An isoleucine that offers both its side chain and its backbone to a partner marks this site on a bacterial polymerase nucleotidyl transferase domain-containing protein. The binder is a nanobody, numbered sequentially rather than by an antibody scheme.

Target: MAAEKTKLIKTIDKFIKETNKRFAIKRVVLFGSFVDGRYKKYSDIDLAVVSDGFKNMNYFDRLVALGTIAWKTKTTEIEALGFTEKEYKKADDMDILGEIKKNGKIIYENTALYRRNKDSAK

Starting design: QVQLQESGGGLVQAGDSLRLSCAASGRTSSIIVMGWFRQAPGKEREFVAASYFSTFYADSVKGRFTISRNNAKNTVYLQMNSLKPEDTAVYYCVASDEFVDITGIRVGDFDYWGQGTQVTVSS

Folding the sequences together gives this model.
Amino acid sequence: MAAEKTKLIKTIDKFIKETNKRFAIKRVVLFGSFVDGRYKKYSDIDLAVVSDGFKNMNYFDRLVALGTIAWKTKTTEIEALGFTEKEYKKADDMDILGEIKKNGKIIYENTALYRRNKDSAK
Amino acid sequence: QVQLQESGGGLVQAGDSLRLSCAASGRTSSIIVMGWFRQAPGKEREFVAASYFSTFYADSVKGRFTISRNNAKNTVYLQMNSLKPEDTAVYYCVASDEFVDITGIRVGDFDYWGQGTQVTVSS
């Protein structure tokens, strides 16, 4: 399990970095078995990717785009769902994104509106 | 089991810099996140910085402190610049072998703690 955690971390990191090149990621939420503590060596890695780059894409096109990134980067353990920030903020407990918000762990966040602190030296 | 050993603390003057180090040993391949907390006299332990899928900082140290990590050595560093008397504290290296939610980093998120290293900043 320890060696698999190192690979798991690298897999997630690679996927996030490559996805961020195409879709400016605001937030990534880890959910499913890895949050519930029931993960196994062959468990998929369930991620919700929040980006406004999805706003003109339907559900299927988002799955294809994220799945293509996973395939090209050899991170196919990752099963990613794509949402916009508006969808994320509007989600309630009665839909899957609402469950992901309530029960998932935010593992990455880039709040562009709050990046003023970082750009002062650049 | 993971053991954490801090080093690099000391007495400095306001405006000085200091670099803390923390070496992890034991089952280090299970570590997902490493970071730093601190505890000033008479205060609760507070989050300082973490190295995760990106770096995260408490607002009080942003722009002054920089966390970095050498995964090959299982070592995390805290570069502390422009030190102020209010930075005086015992600094604890922390690690977790579980995923942490970055929107509410708490003491309870970390099962592994170093002994602490004292940083004293005189005016």
């Amino acid at each position: 399990m320890a060696a698999e955690k190192t690979k798991l971390i690298k897999t997630i990191d690679k996927f996030i970095k490559e996805t961020n090149k195409r879709f400016a990621i605001k937030r990534v939420v880890l959910f499913g078995s890895f949050v519930d503590g029931r993960y196994k060596k062959y468990s998929d890695i369930d991620l919700a990717v929040v980006s406004d780059g999805f706003k003109n894409m339907n559900y299927f096109d988002r799955l294809v785009a994220l799945g293509t990134i996973a395939w090209k980067t050899k991170t196919t353990e990752i099963e990613a769902l794509g949402f916009t920030e508006k969808e994320y903020k509007k989600a309630d407990d009665m839909d899957i994104l609402g469950e992901i918000k309530k029960n998932g762990k935010i593992i990455y966040e880039n709040t562009a509106l709050y990046r003023r602190n970082k750009d002062s030296a650049k | 089991q993971v053991q954490l050993q801090e080093s690099g603390g000391g007495l400095v003057q306001a405006g000085d810099s200091l670099r803390l180090s923390c070496a992890a040993s034991g089952r280090t391949s299970s570590i997902i996140v490493m970071g730093w907390f601190r505890q000033a006299p008479g205060k609760e332990r507070e989050f300082v910085a973490a190295s995760y899928f990106s770096t995260f900082y408490a607002d009080s140290v942003k722009g002054r402190f920089t966390i970095s990590r050498n995964n090959a050595k299982n070592t995390v560093y805290l570069q502390m610049n422009s030190l102020k008397p209010e930075d005086t504290a015992v600094y604890y290296c922390v690690a977790s072998d579980e995923f942490v939610d970055i929107t509410g980093i708490r003491v309870g998120d970390f099962d592994y703690w170093g002994q602490g290293t004292q940083v004293t900043v005189s005016s």

All structures and effects described here are computed predictions, not measurements.

That isoleucine is the target's I106, on a strand running from K105 to E109 beside a helix bearing I9 and I12. The binder's CDR3 follows the strand, CDR1 meets the helix, and CDR2 touches both.

## Mutant 1

Say we engineer Y to F at position 52 and D to K at position 101: gain, loss, or no real change in binding? A large predicted loss, with no reliable pose.

Originally, binder Y52 rests on target I107, while D101 lies against target K105 and hydrogen-bonds to the I106 backbone. A lysine there may repel K105, though the lost hydroxyl at 52 could also matter.

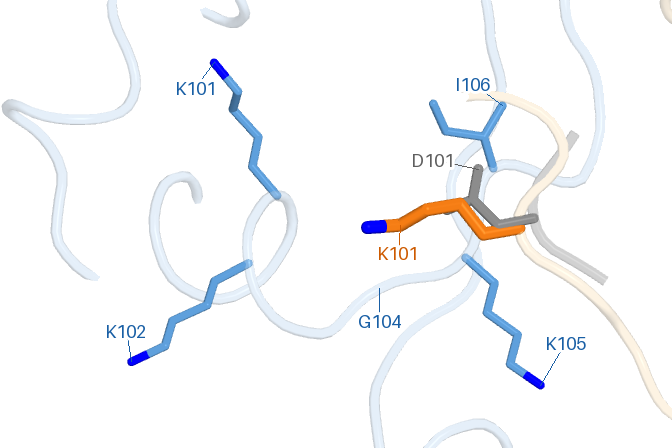
D to K at position 101 near target G104, K105 and I106, with the old side chain gray, the new one orange and target residues blue. Here and below, any dashes link polar atoms that lie close in one sampled model; only those that persist from model to model count as bonds in the text.

## Mutant 2

Would E to R at position 98 and F to Q at position 99 make binding worse or better? Far worse, in the prediction.

In CDR3, E98 only grazes target K5, but F99 nestles against target L8, I12 and L30. The mutant cannot be placed confidently. Polar glutamine probably suits that hydrophobic patch poorly, and arginine may repel K5.

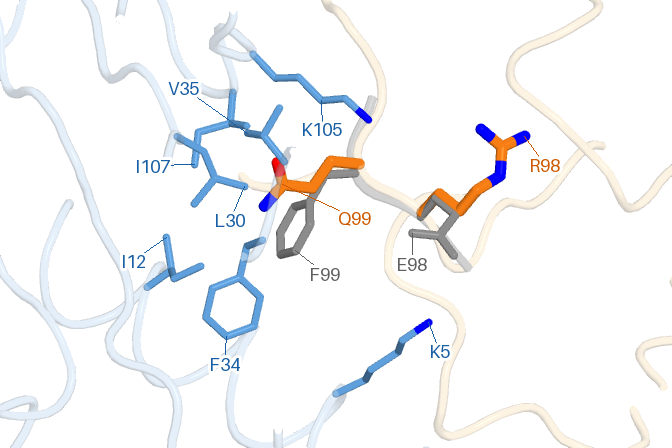
F to Q at position 99 and E to R at position 98, overlaid on the earlier pose near target K5, I12 and L30.

## Mutant 3

What do F to Y at position 53 and D to L at position 97 do to affinity? They sharply reduce predicted affinity.

F53 in CDR2 covers target I9, I12, D13 and I107, and D97 in CDR3 hydrogen-bonds through its backbone to target K5. No convincing pose remains. Burying a hydroxyl or removing an acid near that lysine could each be costly.

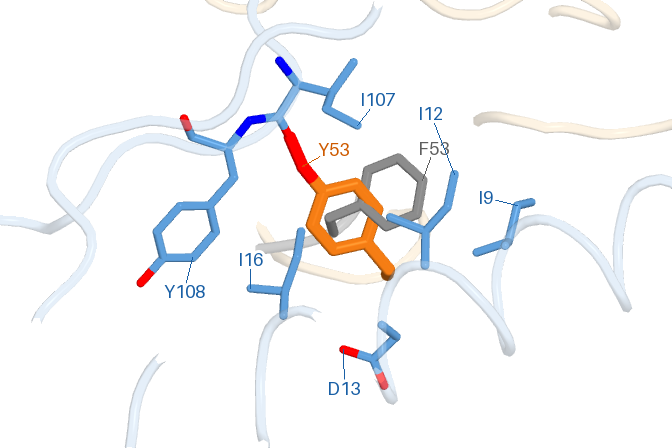
F to Y at position 53 among target I9, I12, D13 and I107.

## Mutant 4

Would S to Y at position 54 and I to E at position 102 be a gain or a loss for binding? A large computed loss.

Binder S54 touches target Y108, while I102 pairs backbones with target I106 and lies along the strand to E109. The mutant's placement is uncertain. Glutamate may resist burial against the strand, and tyrosine may crowd Y108.

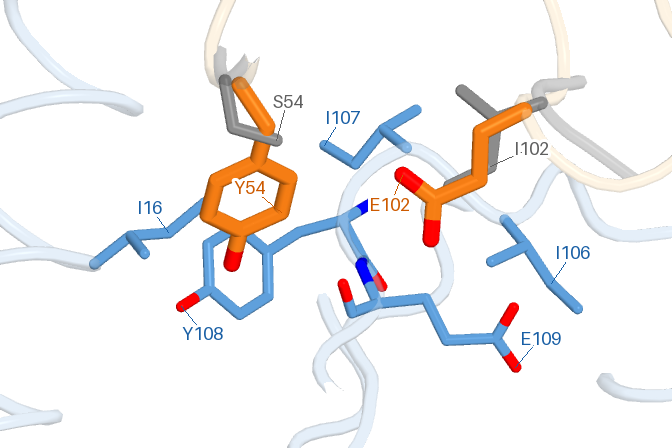
I to E at position 102 and S to Y at position 54, overlaid on the earlier pose beside target I106 through E109.

## Mutant 5

What do S to D at position 29 and F to Y at position 56 do to the interaction? They are predicted to tighten it.

In CDR1, D29 keeps serine's backbone hydrogen bond to target T6 and adds contact with A2. In CDR2, F56 only brushes target I107, whereas Y56 hydrogen-bonds to the E109 backbone, presumably through its hydroxyl. Either could help, and both carry forward in the best design so far.

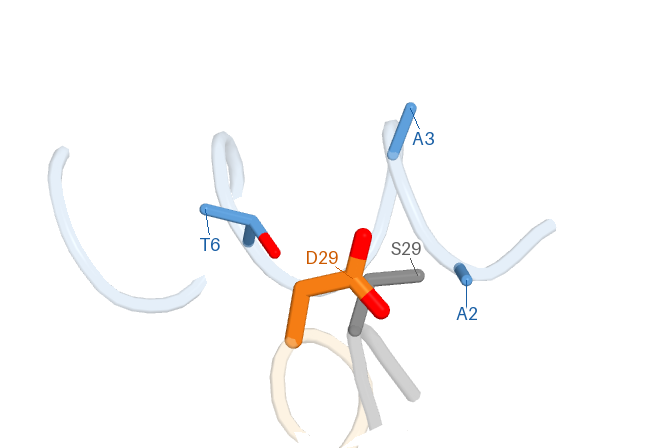
S to D at position 29 beside target A2, A3 and T6.

## Mutant 6

Say we introduce Y to L at position 52 and S to T at position 96: gain, loss, or no real change? No real change in predicted binding, and neither is kept.

Leucine contacts target I107 as tyrosine does, suggesting the ring is dispensable. Binder position 96 makes no lasting contact either way. Elsewhere, binder I32 reaches target K5, while I102 leaves target Y108.

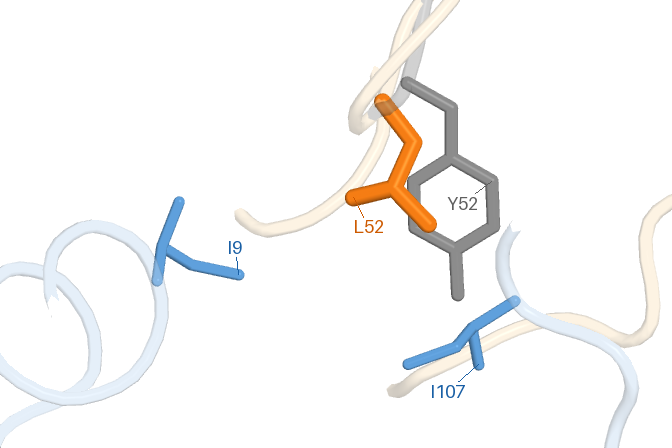
Y to L at position 52 near target I9 and I107.

## Mutant 7

Hypothetically, would D to S at position 29 and I to L at position 32 make binding worse or better? Worse, as modelled.

Serine still hydrogen-bonds to target T6 through its backbone but gives up A2. Leucine, also in CDR1, retains isoleucine's contact with target I9. The lost contact or leucine's different branching may be responsible.

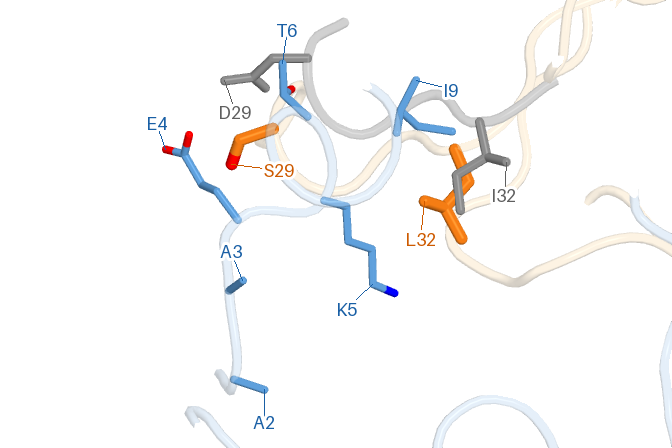
D to S at position 29 and I to L at position 32 near target A2, T6 and I9.

## Mutant 8

What happens to affinity with D to M at position 29 and D to W at position 101? Predicted affinity falls steeply.

Binder D29 meets target A2 and T6, and D101 engages target K105 and I106. The mutant has no dependable pose. Bulky tryptophan may disrupt the hydrogen bond to the I106 backbone, although methionine's share is unknown.

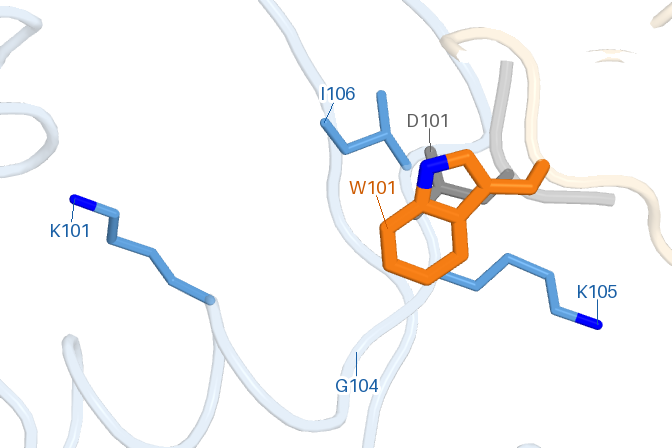
D to W at position 101 beside target G104, K105 and I106.

## Mutant 9

Would S to Y at position 30 and I to F at position 102 be a gain or a loss? A large loss in modelled binding.

Binder Y30 keeps serine's contact with target A2 and adds M1. F102 retains the backbone pairing with target I106 but loses isoleucine's packing from I106 to E109, suggesting that the ring fits the strand poorly.

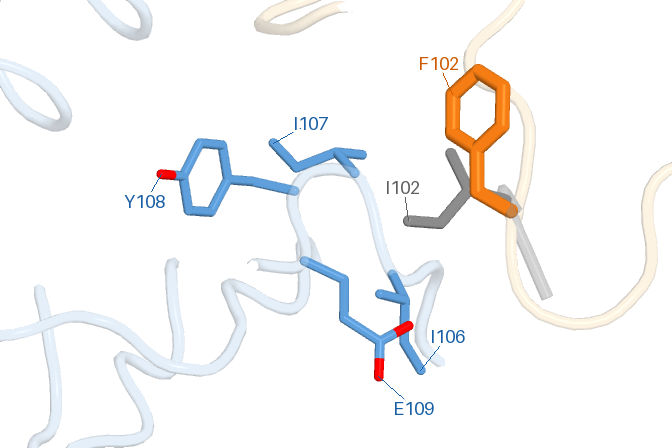
I to F at position 102 against target I106 through E109.

## Mutant 10

How do F to H at position 99 and I to W at position 102 affect the interaction? They are expected to loosen it greatly.

Binder F99 sits against target L8, I12 and L30, and I102 along the strand. With both replaced, no trustworthy pose emerges. Histidine may be too polar for its patch, and tryptophan too large for its space.

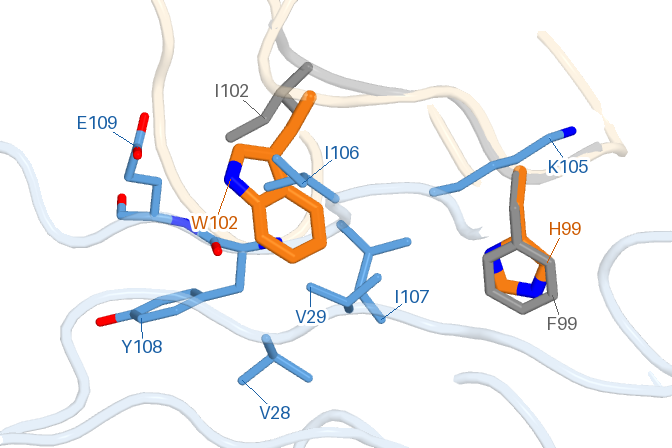
F to H at position 99 and I to W at position 102, overlaid on the earlier pose near target K105 through E109.

## Mutant 11

Say we engineer I to V at position 102 and D to Q at position 111: gain, loss, or no real change? A predicted gain in binding, and both join the best design so far.

Valine preserves the backbone pairing and the packing on target I106 and I107, but no longer reaches Y108 or E109. Binder position 111, in CDR3, has no stable target contact before or after. The contacts don't explain the gain; an easier fit or the removed charge might.

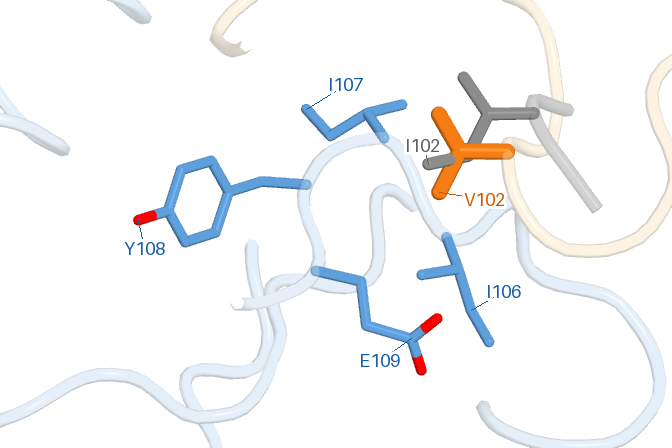
I to V at position 102 alongside target I106 through E109.

## Mutant 12

Would S to W at position 30 and Y to F at position 56 make binding worse or better? Worse, by prediction.

Binder S30 skims target K5, whereas W30 leans on A2. F56 touches target Y108 and E109 but lacks tyrosine's hydrogen bond. That may matter, although binder S54 now bonds to the E109 backbone instead. Binder F53 also gains target Y108, and F99 loses I107.

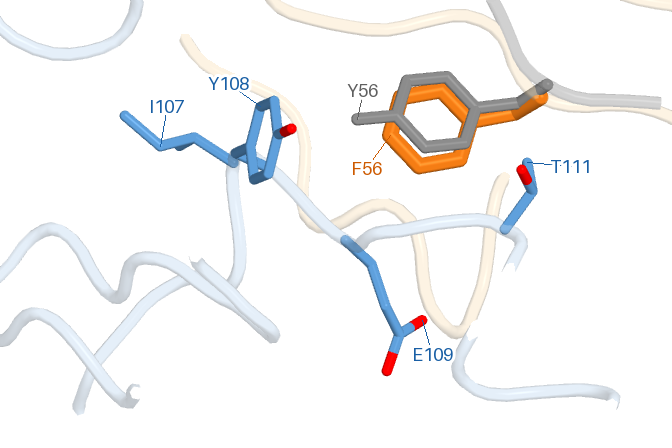
Y to F at position 56 near target I107, Y108 and E109.

## Mutant 13

What do Y to L at position 52 and S to W at position 54 do to affinity? They reduce computed affinity.

L52 keeps target I107, and W54 keeps target Y108 while adding T111. Meanwhile, binder D101 loses its hold on target K105 and I106. Since leucine is tolerated in mutant 6, tryptophan's bulk is the likelier cause.

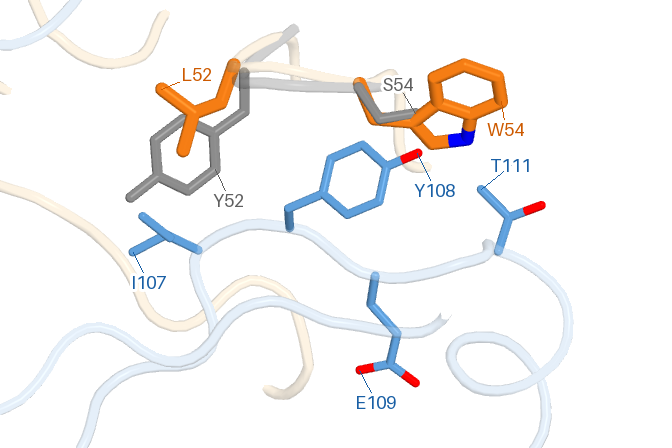
S to W at position 54 and Y to L at position 52 beside target I107, Y108 and T111.

## Mutant 14

Would D to I at position 29 and V to W at position 100 be a gain or a loss for binding? A predicted loss.

Isoleucine keeps aspartate's contacts with target A2 and T6. In CDR3, tryptophan, like valine, scarcely reaches target I106 and I107. Neighbouring F99 loses target I9, so a shifted loop is one possible explanation.

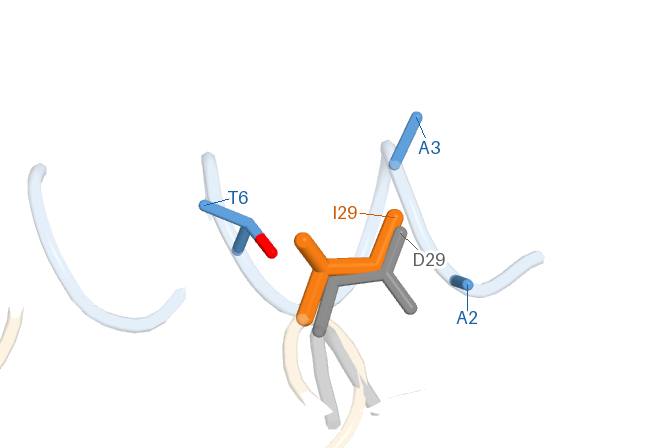
D to I at position 29 near target A2, A3 and T6.

## Mutant 15

What do I to T at position 32 and F to Y at position 53 do to the interaction? They loosen the modelled interaction.

Threonine holds target I9 but loses K5. Tyrosine trades target I9 for Y108 while keeping I12, D13, I16 and I107. Both bring hydroxyls to a largely hydrophobic surface, which may account for the decline.

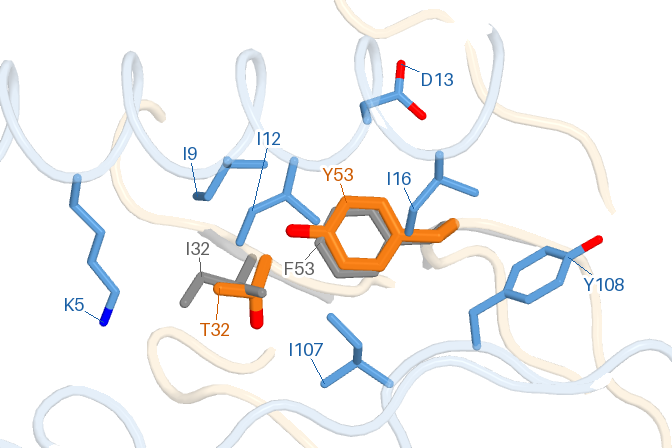
F to Y at position 53 and I to T at position 32 among target K5, I9, I12 and Y108.

## Mutant 16

Say we introduce D to S at position 29 and T to R at position 103: gain, loss, or no real change? No real change in predicted binding, so neither is kept.

Serine swaps packing on target A2 for a hydrogen bond to its backbone and remains bonded to T6. In CDR3, arginine rests on target I106 as threonine does, while binder F53 picks up target Y108. Aspartate at 29 thus appears dispensable.

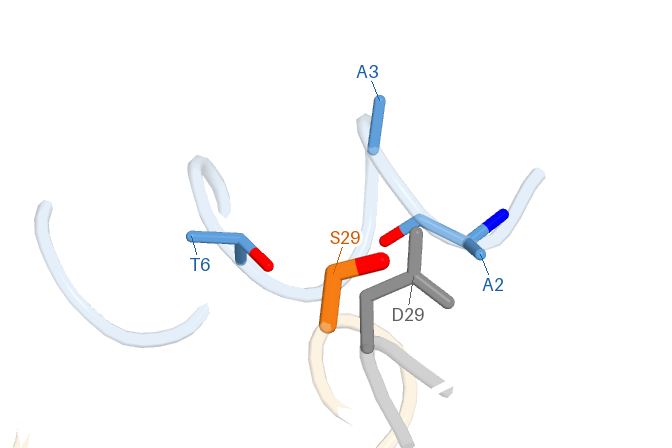
D to S at position 29 next to target A2, A3 and T6.

## What the target wants

The best design overall is mutant 11, with a confident modelled interface and far better predicted binding than the start. It carries S to D at position 29, F to Y at position 56, I to V at position 102 and D to Q at position 111.

Final design: QVQLQESGGGLVQAGDSLRLSCAASGRTDSIIVMGWFRQAPGKEREFVAASYFSTYYADSVKGRFTISRNNAKNTVYLQMNSLKPEDTAVYYCVASDEFVDVTGIRVGDFQYWGQGTQVTVSS

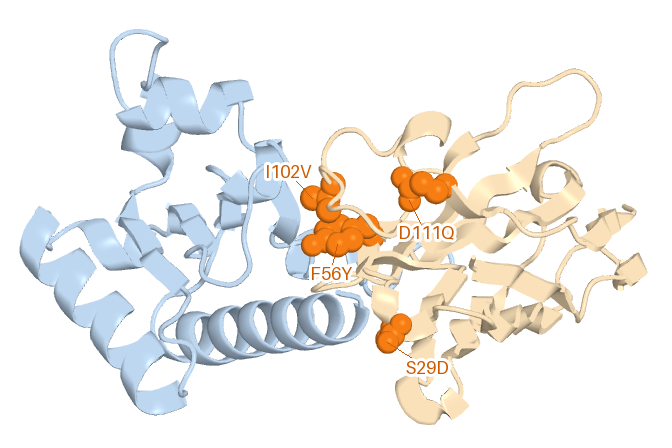
The final complex, with the target pale blue, the binder pale orange and side chains that differ from the start as orange spheres.

Because substitutions come in pairs, preferences at single positions are inferences. The predictions favor phenylalanines at binder positions 53 and 99, supported by I32, against the hydrophobic surface around target I9, I12 and I107. Along the strand, they favor a compact aliphatic residue at 102, pairing backbones with target I106, plus D101 and Y56 to hydrogen-bond to the target backbone. There is latitude for aspartate or serine at binder position 29, tyrosine or leucine at 52, and threonine or arginine at 103.

They disfavor added polarity at 32, 53 and 99, lysine or tryptophan at 101, glutamate or aromatics at 102, and large rings at 30, 54 and possibly 100.